The target was the ribosomal silencing factor RsfS from a Bacteroidota bacterium, and the binder was a 114-residue nanobody.

Target sequence: MVNEAENDSRQLVDAVVAAMEDKKGLDILFIDFSGMPNTVARYFVICHGNSNTHVNTLADGVIDGARIKTGFKPWNKEGYENAEWILLDYADVVVHIFQETARRFYNLEELWADMEVTKVESKQ

Starting nanobody: QVQLVETGGGLVQPGGSLRLSCTASGFTSSRIASTWYRQAPGKQRELVAVIIRIGGFTNYTDSVRGRFTISRDNTKNMVYLQMNSLKPEDTAVYYCNVDNSDSWGQGTQVTVSS

Computed backbone of the complex, before any changes:
Amino acid sequence: MVNEAENDSRQLVDAVVAAMEDKKGLDILFIDFSGMPNTVARYFVICHGNSNTHVNTLADGVIDGARIKTGFKPWNKEGYENAEWILLDYADVVVHIFQETARRFYNLEELWADMEVTKVESKQ
Amino acid sequence: QVQLVETGGGLVQPGGSLRLSCTASGFTSSRIASTWYRQAPGKQRELVAVIIRIGGFTNYTDSVRGRFTISRDNTKNMVYLQMNSLKPEDTAVYYCNVDNSDSWGQGTQVTVSS
């Protein structure tokens, strides 16, 4: 049974993905952890950019796009200093924007390959 | 804001071992990853090891792989770095970090010399 909070989190995921697409985020995907007990988040949304400038643009675009479409703001954001990995924490939804080398080092999406993973086709 | 305190550094002979500890306190979002970095004099701070909270995945920079082990005790909110087979080139100030925070502790000095 989907409750009100789960619907809000999925709407946030959709807004984040749209913003990543708008800012040309690479290899966009999200992971649904609903099948895993004791997780710290319901969704991860992940993409990468091709430079620190692109990663910053993606992060700003996500914050703006999610606020416009859902009214939600991140309660925490980290990693802006060198933009190798920016983390935007929306509680149930955590957004990860990497440069590609950092993405491969942290390996977040491969750890959960048997979870429900949705890969988003590139718009270009 | 998260507060990070690193302990366990010291002076050790080559081939020796040390165990570093990291305590995170205050309001924190340590939900994703804990990391160790190090900075040698005149060098840039470099990533040493990471542990991902969910699933416990670890990764290491090549120069320490097989010698260092990162671990986490979730009940104590502690992160450790076990350093074995220490070499002079491991001499540095070691820093921990959580969730790629822009906040840093004071670090702990590790010196490996004969």

Numbering is sequential along each chain and follows no antibody scheme. The site on RsfS combined a strand surface (F44, W85, L87) with a largely hydrophobic helical stretch (F105, Y106, L108, L111, W112), bordered by the acidic E78, E81, D89 and D114. None of these nanobodies was made or assayed; all structures and binding outcomes were computed.

## Step 1: R31->W, N59->I, N100->F

Binder R31 had contacted target V40, A91 and D89, while binder N59 and N100 had packed against target F105 and W85, respectively, and hydrogen-bonded to their backbones. The call for the three substitutions was that predicted binding went down. No reliable pose emerged, so none could be singled out, and the starting nanobody remained the working design.

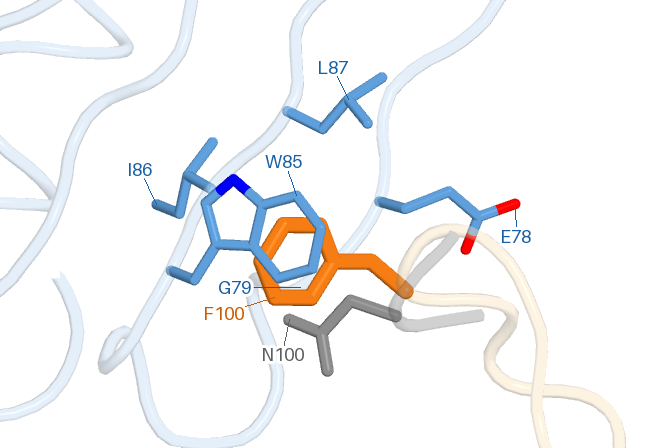
N100->F overlaid on the earlier pose near target E78, W85 and L87, with the old side chain gray, the new one orange and target residues blue. Dashes in these pictures mark polar contacts in a single prediction; the discussion ignores those that don't recur across predictions.

## Step 2: S29->N, I54->R, N100->T

Binder S29 in CDR1 had no lasting contact, I54 in CDR2 lay against target V40 and W112, and N100 in CDR3 held target W85. Next to the working design, this variant was predicted to bind far better, and all three substitutions were carried forward.

R54 packed against target M36, L111 and W112, hydrogen-bonded to the L111 backbone and formed a salt bridge with D114. Arginine plausibly suited this spot because its long stem can cross a hydrophobic patch and deliver a charge to the acidic rim. T100 kept the W85 contacts, nestled against target E78 and G79, and paired backbones with G79. N29 found no steady partner. Elsewhere, binder T35 gained a hydrogen bond to target Y106. The credit could not be divided among the substitutions.

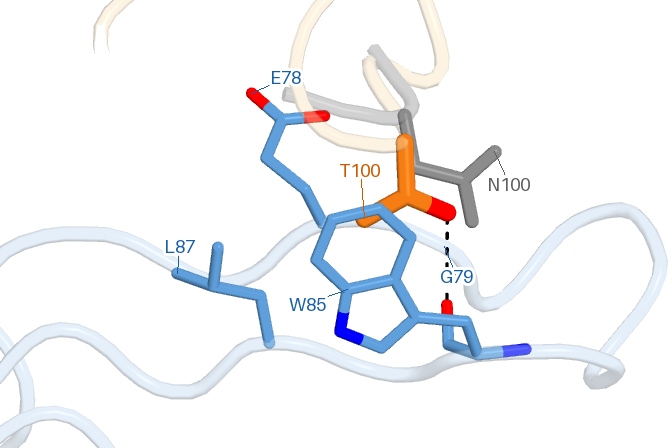
N100->T beside target E78, G79, W85 and L87.

## Step 3: D99->N

Binder D99 in CDR3 had only grazed target E78, W85 and L87. The takeaway for D99->N was that modelled binding deteriorated sharply, and it was dropped. N99 settled against W85 and L87, but binder D102 lost its packing and hydrogen bond with target E78. The aspartate may have mattered more for positioning CDR3 than for touching the target.

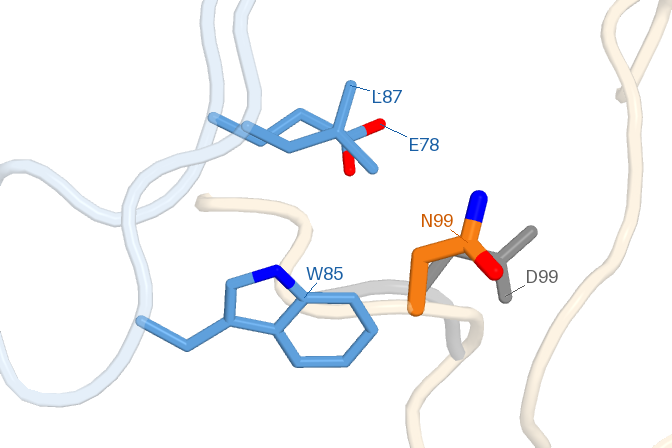
D99->N beside target E78, W85 and L87.

## Step 4: D102->N

Binder D102 in CDR3 had packed against target E78 and G79 and hydrogen-bonded to the backbone of G79, Y80 and E81, despite the nearby negative charges. Once D102->N was made, the nanobody was expected to grip more loosely than the working design, so D102 stayed. N102 bonded to E78 and G79 but lost the packing and the bonds to Y80 and E81. A carboxylate can accept hydrogen bonds from several backbone amides, which probably outweighed the repulsion.

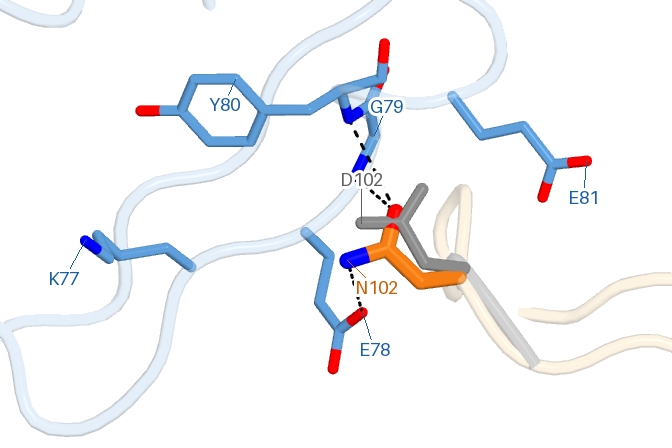
D102->N along target residues K77 to E81.

## Step 5: T100->V

Binder T100 had rested against target E78, G79 and W85, hydrogen-bonding to the backbones of the last two. The computed outcome of T100->V was a large loss of binding, and threonine was retained. Valine preserved the packing and the G79 backbone pairing but lost the bond to W85. Because the two side chains have nearly the same shape, the missing hydroxyl was the likely cause.

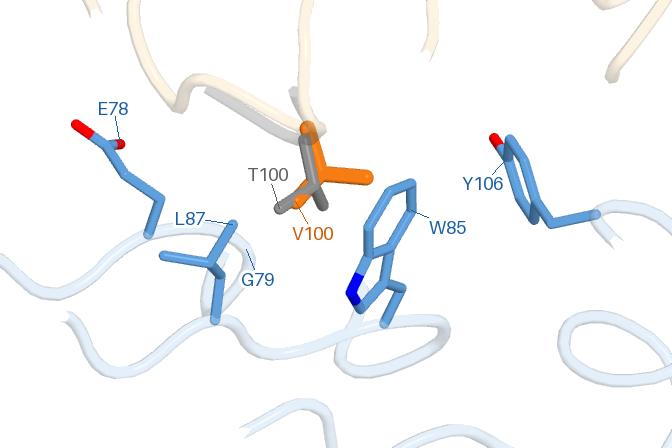
T100->V near target E78, G79 and W85.

## Step 6: F57->V, T100->W, D102->S

Binder F57 in CDR2 had leaned on target N107 and L111, while T100 and D102 held target W85 and the stretch from E78 to E81. The prediction for this trio was that binding fell steeply, and it was set aside. The variant could not be placed with confidence. Crowding by tryptophan and lost CDR3 hydrogen bonds were both possible.

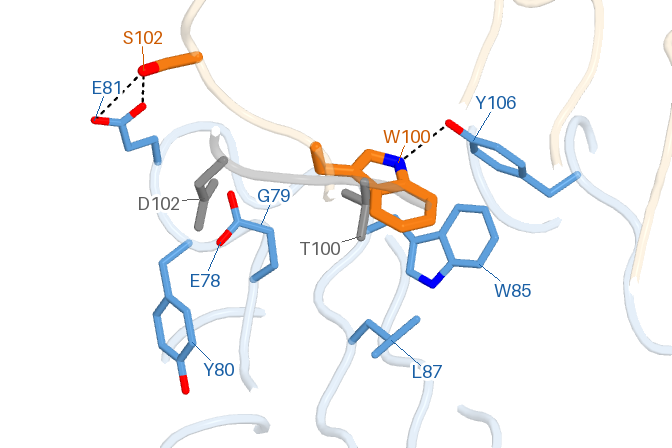
T100->W and D102->S near target E78 to E81 and W85.

## Step 7: T35->R, R54->T, D99->S

Binder T35 in CDR1 had hydrogen-bonded to target Y106, R54 had reached across target L111 and W112 to D114, and D99 had made only glancing contact. Compared with the working design, the variant bound far worse in the model and was discarded. With no dependable pose, the cost of removing the arginine at 54 could not be separated from the other changes.

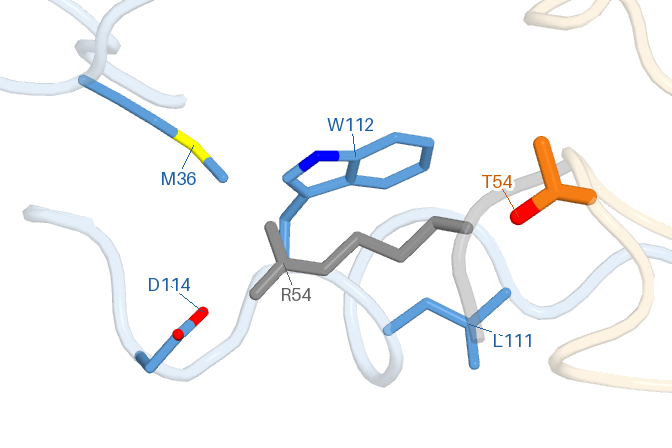
R54->T overlaid on the earlier pose, with target M36, L111, W112 and D114.

## Step 8: R31->H

At this stage, binder R31 in CDR1 had no consistent contact with the target. For R31->H, the takeaway was that predicted binding deteriorated greatly, so arginine stayed. H31 just brushed target E78, and binder D102 stopped packing against that residue. These small changes did not explain so large a loss, though a positive charge may have helped near this acidic surface.

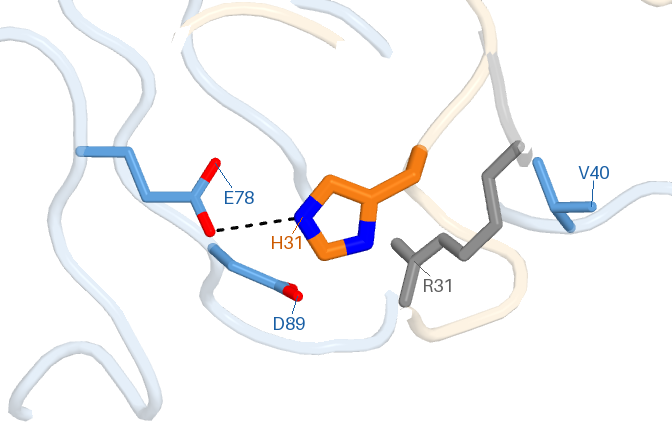
R31->H with target V40, E78 and D89.

## Step 9: D102->L

Binder D102 had tied CDR3 to the target backbone from G79 to E81. With D102->L in place, the modelled grip was much looser than the working design's, and the substitution was dropped. The pose shifted, leaving L102 skimming target E84 and Y106. Binder N59 lost its packing against target F105, and binder W104 its hydrogen bond to target E81. As with asparagine, giving up the carboxylate's hydrogen bonds seemed costly, and a leucine side chain could replace none of them.

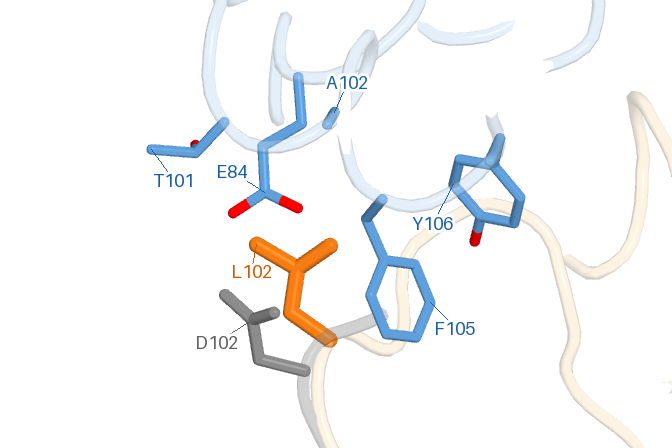
D102->L with the old binder overlaid on the new pose, near target E84, F105 and Y106.

## Step 10: R31->P, I52->L, T100->I

Binder R31 had lacked a steady partner, I52 in CDR2 had touched target L111, and T100 had bonded to target G79 and W85. The predicted outcome was a large loss of binding, and the working design stood. No trustworthy pose was obtained. Isoleucine, like valine, lacks threonine's hydroxyl, but the other substitutions could also have contributed.

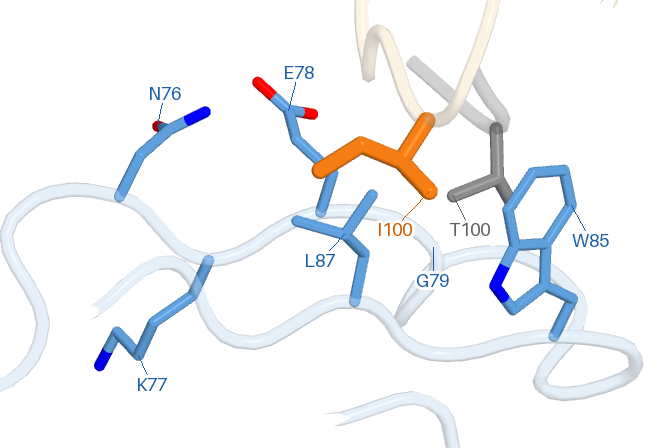
T100->I overlaid on the earlier pose, near target E78, G79 and W85.

## Step 11: S34->D

Binder S34 in CDR1 had made no persistent contact with the target. The call for S34->D was that computed binding went up, and it joined the working design. D34 made no persistent contact either, so the interface offered no explanation; an indirect effect on the nanobody's shape was only a guess.

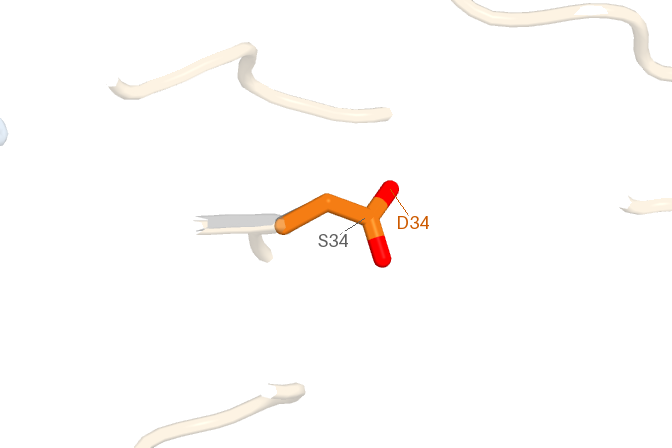
S34->D, with no target residue close enough to be drawn.

## Step 12: I32->L, A33->P, T100->A

In CDR1, binder I32 had sat against target F44, W85 and L108, and A33 against target W85 and Y106; T100 had held target E78, G79 and W85. Next to the working design, the variant was predicted to bind far worse and was not kept. Its pose was unresolved. Proline might have distorted CDR1, and alanine again removed the hydroxyl at 100, but neither effect was isolated.

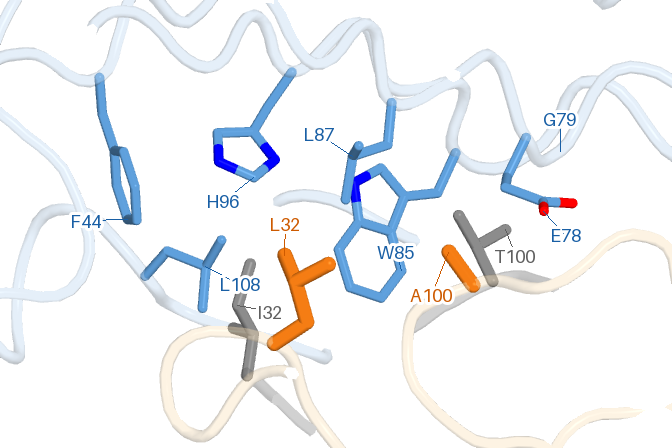
T100->A and I32->L overlaid on the earlier pose, near target F44, G79, W85 and L108.

## Step 13: I52->F

Binder I52 had packed against target L111 alone. The takeaway for I52->F was that modelled binding improved, and it was carried forward. F52 spanned target Y106, L108 and L111, suggesting that the broad ring filled this hydrophobic patch more completely. Binder T35, L47 and R54 gained packing against target Y106, A102 and L111, respectively, although binder I32 and A33 gave up contacts.

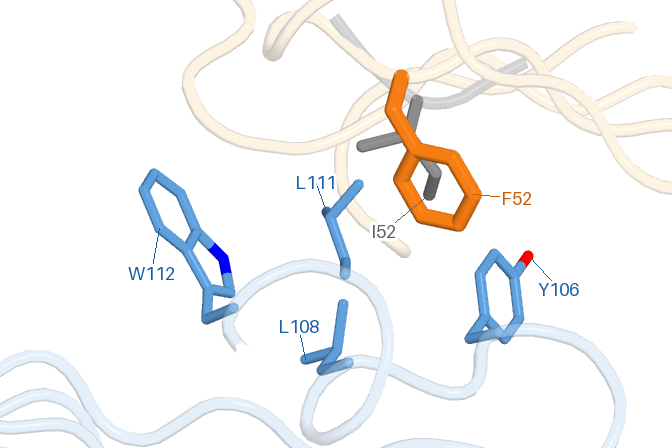
I52->F among target Y106, L108, L111 and W112.

## Step 14: F52->M

Binder F52 had bridged target Y106, L108 and L111. Once F52->M was made, the nanobody was expected to hold on far more loosely, so phenylalanine stayed. M52 only grazed target H96, and binder R54 lost its hydrogen bond to the target L111 backbone. Hydrophobicity alone apparently could not replace a rigid, flat ring.

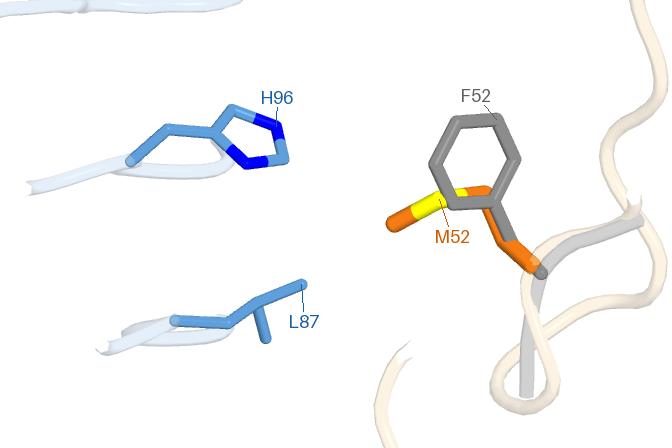
F52->M with the old binder overlaid on the new pose, near target L87 and H96.

## Step 15: T35->L

Binder T35 had both packed against target Y106 and hydrogen-bonded to it. The outcome of T35->L was a large predicted loss of binding, and it was discarded. Leucine kept the packing without the bond. Despite some new packing elsewhere, binder R31 lost the contacts it by then had with target V40 and D89, and binder I32 left target W85. The tyrosine probably favored a small polar partner, and the added bulk may have displaced CDR1.

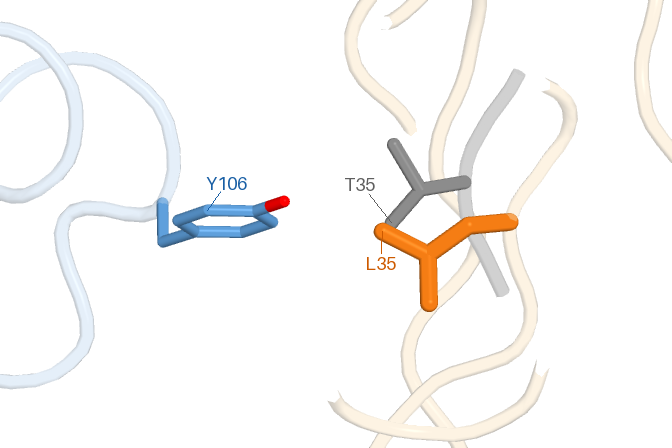
T35->L beside target Y106.

## Step 16: F57->Y

Binder F57 had rested on target L111. The call for F57->Y was that computed binding stayed about flat, and the working design kept F57. Tyrosine made the same contact, and its hydroxyl seemingly found nothing to do.

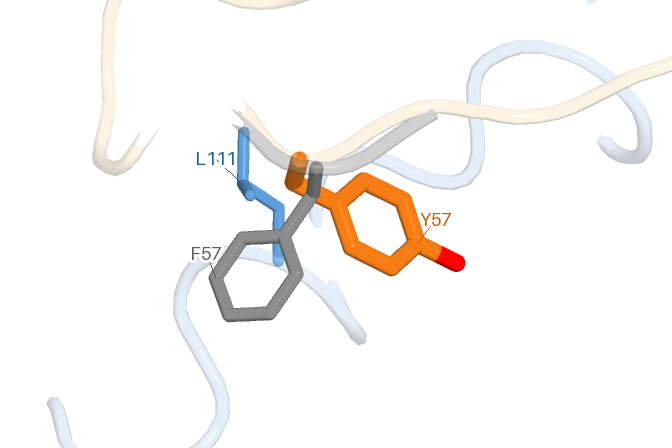
F57->Y beside target L111.

## Step 17: F52->A

The ring of binder F52 had covered target Y106, L108 and L111. Against the working design, the F52->A variant was predicted to bind far worse and was dropped. Alanine reached only L111. Binder R54 and T100 picked up some packing, but T35 lost its bond to target Y106, and L47 and R54 stopped packing against target A102 and L111. The ring likely both filled space and supported neighboring contacts.

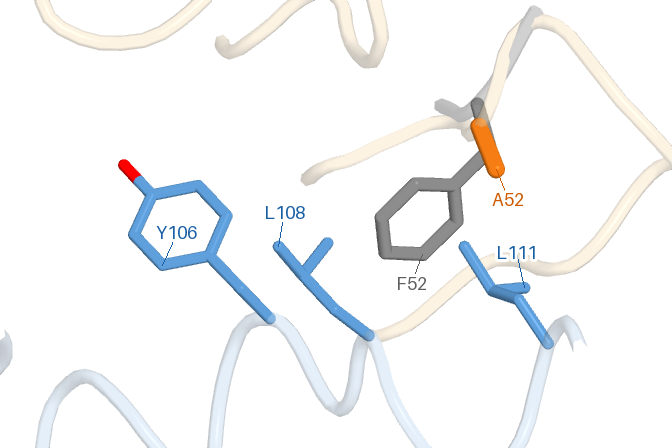
F52->A with target Y106, L108 and L111.

## The resulting design

The best design was the one from step 13, carrying S29->N, S34->D, I52->F, I54->R and N100->T. It was predicted to bind far better than the start, with a confidently modelled interface.

Final nanobody: QVQLVETGGGLVQPGGSLRLSCTASGFTNSRIADTWYRQAPGKQRELVAVIFRRGGFTNYTDSVRGRFTISRDNTKNMVYLQMNSLKPEDTAVYYCNVDTSDSWGQGTQVTVSS

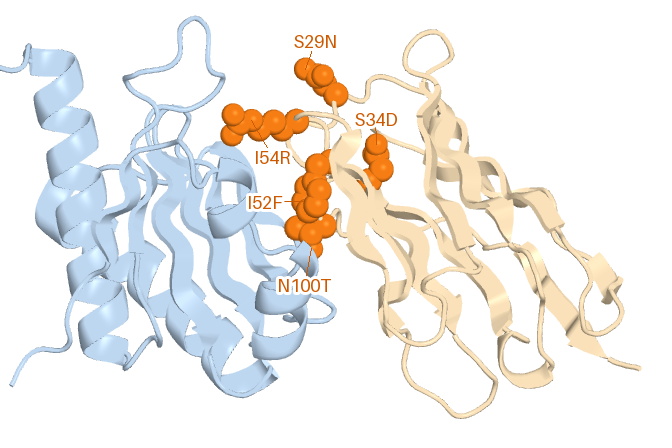
The final complex, with the target pale blue, the binder pale orange and side chains that differ from the start as orange spheres.

Against the target's helical stretch, the predictions favored hydrophobic cover with well-placed polar groups. Binder position 52 did best with an aromatic ring, accompanied by L47, V50 and either phenylalanine or tyrosine at 57. Binder T35 and Y37 hydrogen-bonded to target Y106, and R54 reached target D114, though its contribution was never isolated.

Along the target's strands and the adjoining loop, the predictions favored backbone recognition, through a small hydroxyl-bearing side chain at binder 100 and a carboxylate at 102, even beside target acids. Binder I32 covered target F44 and W85, and R31 paired with target D89. Binder D34 and D99 were preferred despite little or no direct contact. The changes to avoid, by these predictions, were hydrophobic replacements at 35, 100 or 102, removal of the ring at 52, and loss of the charges at 31, 99 or 102.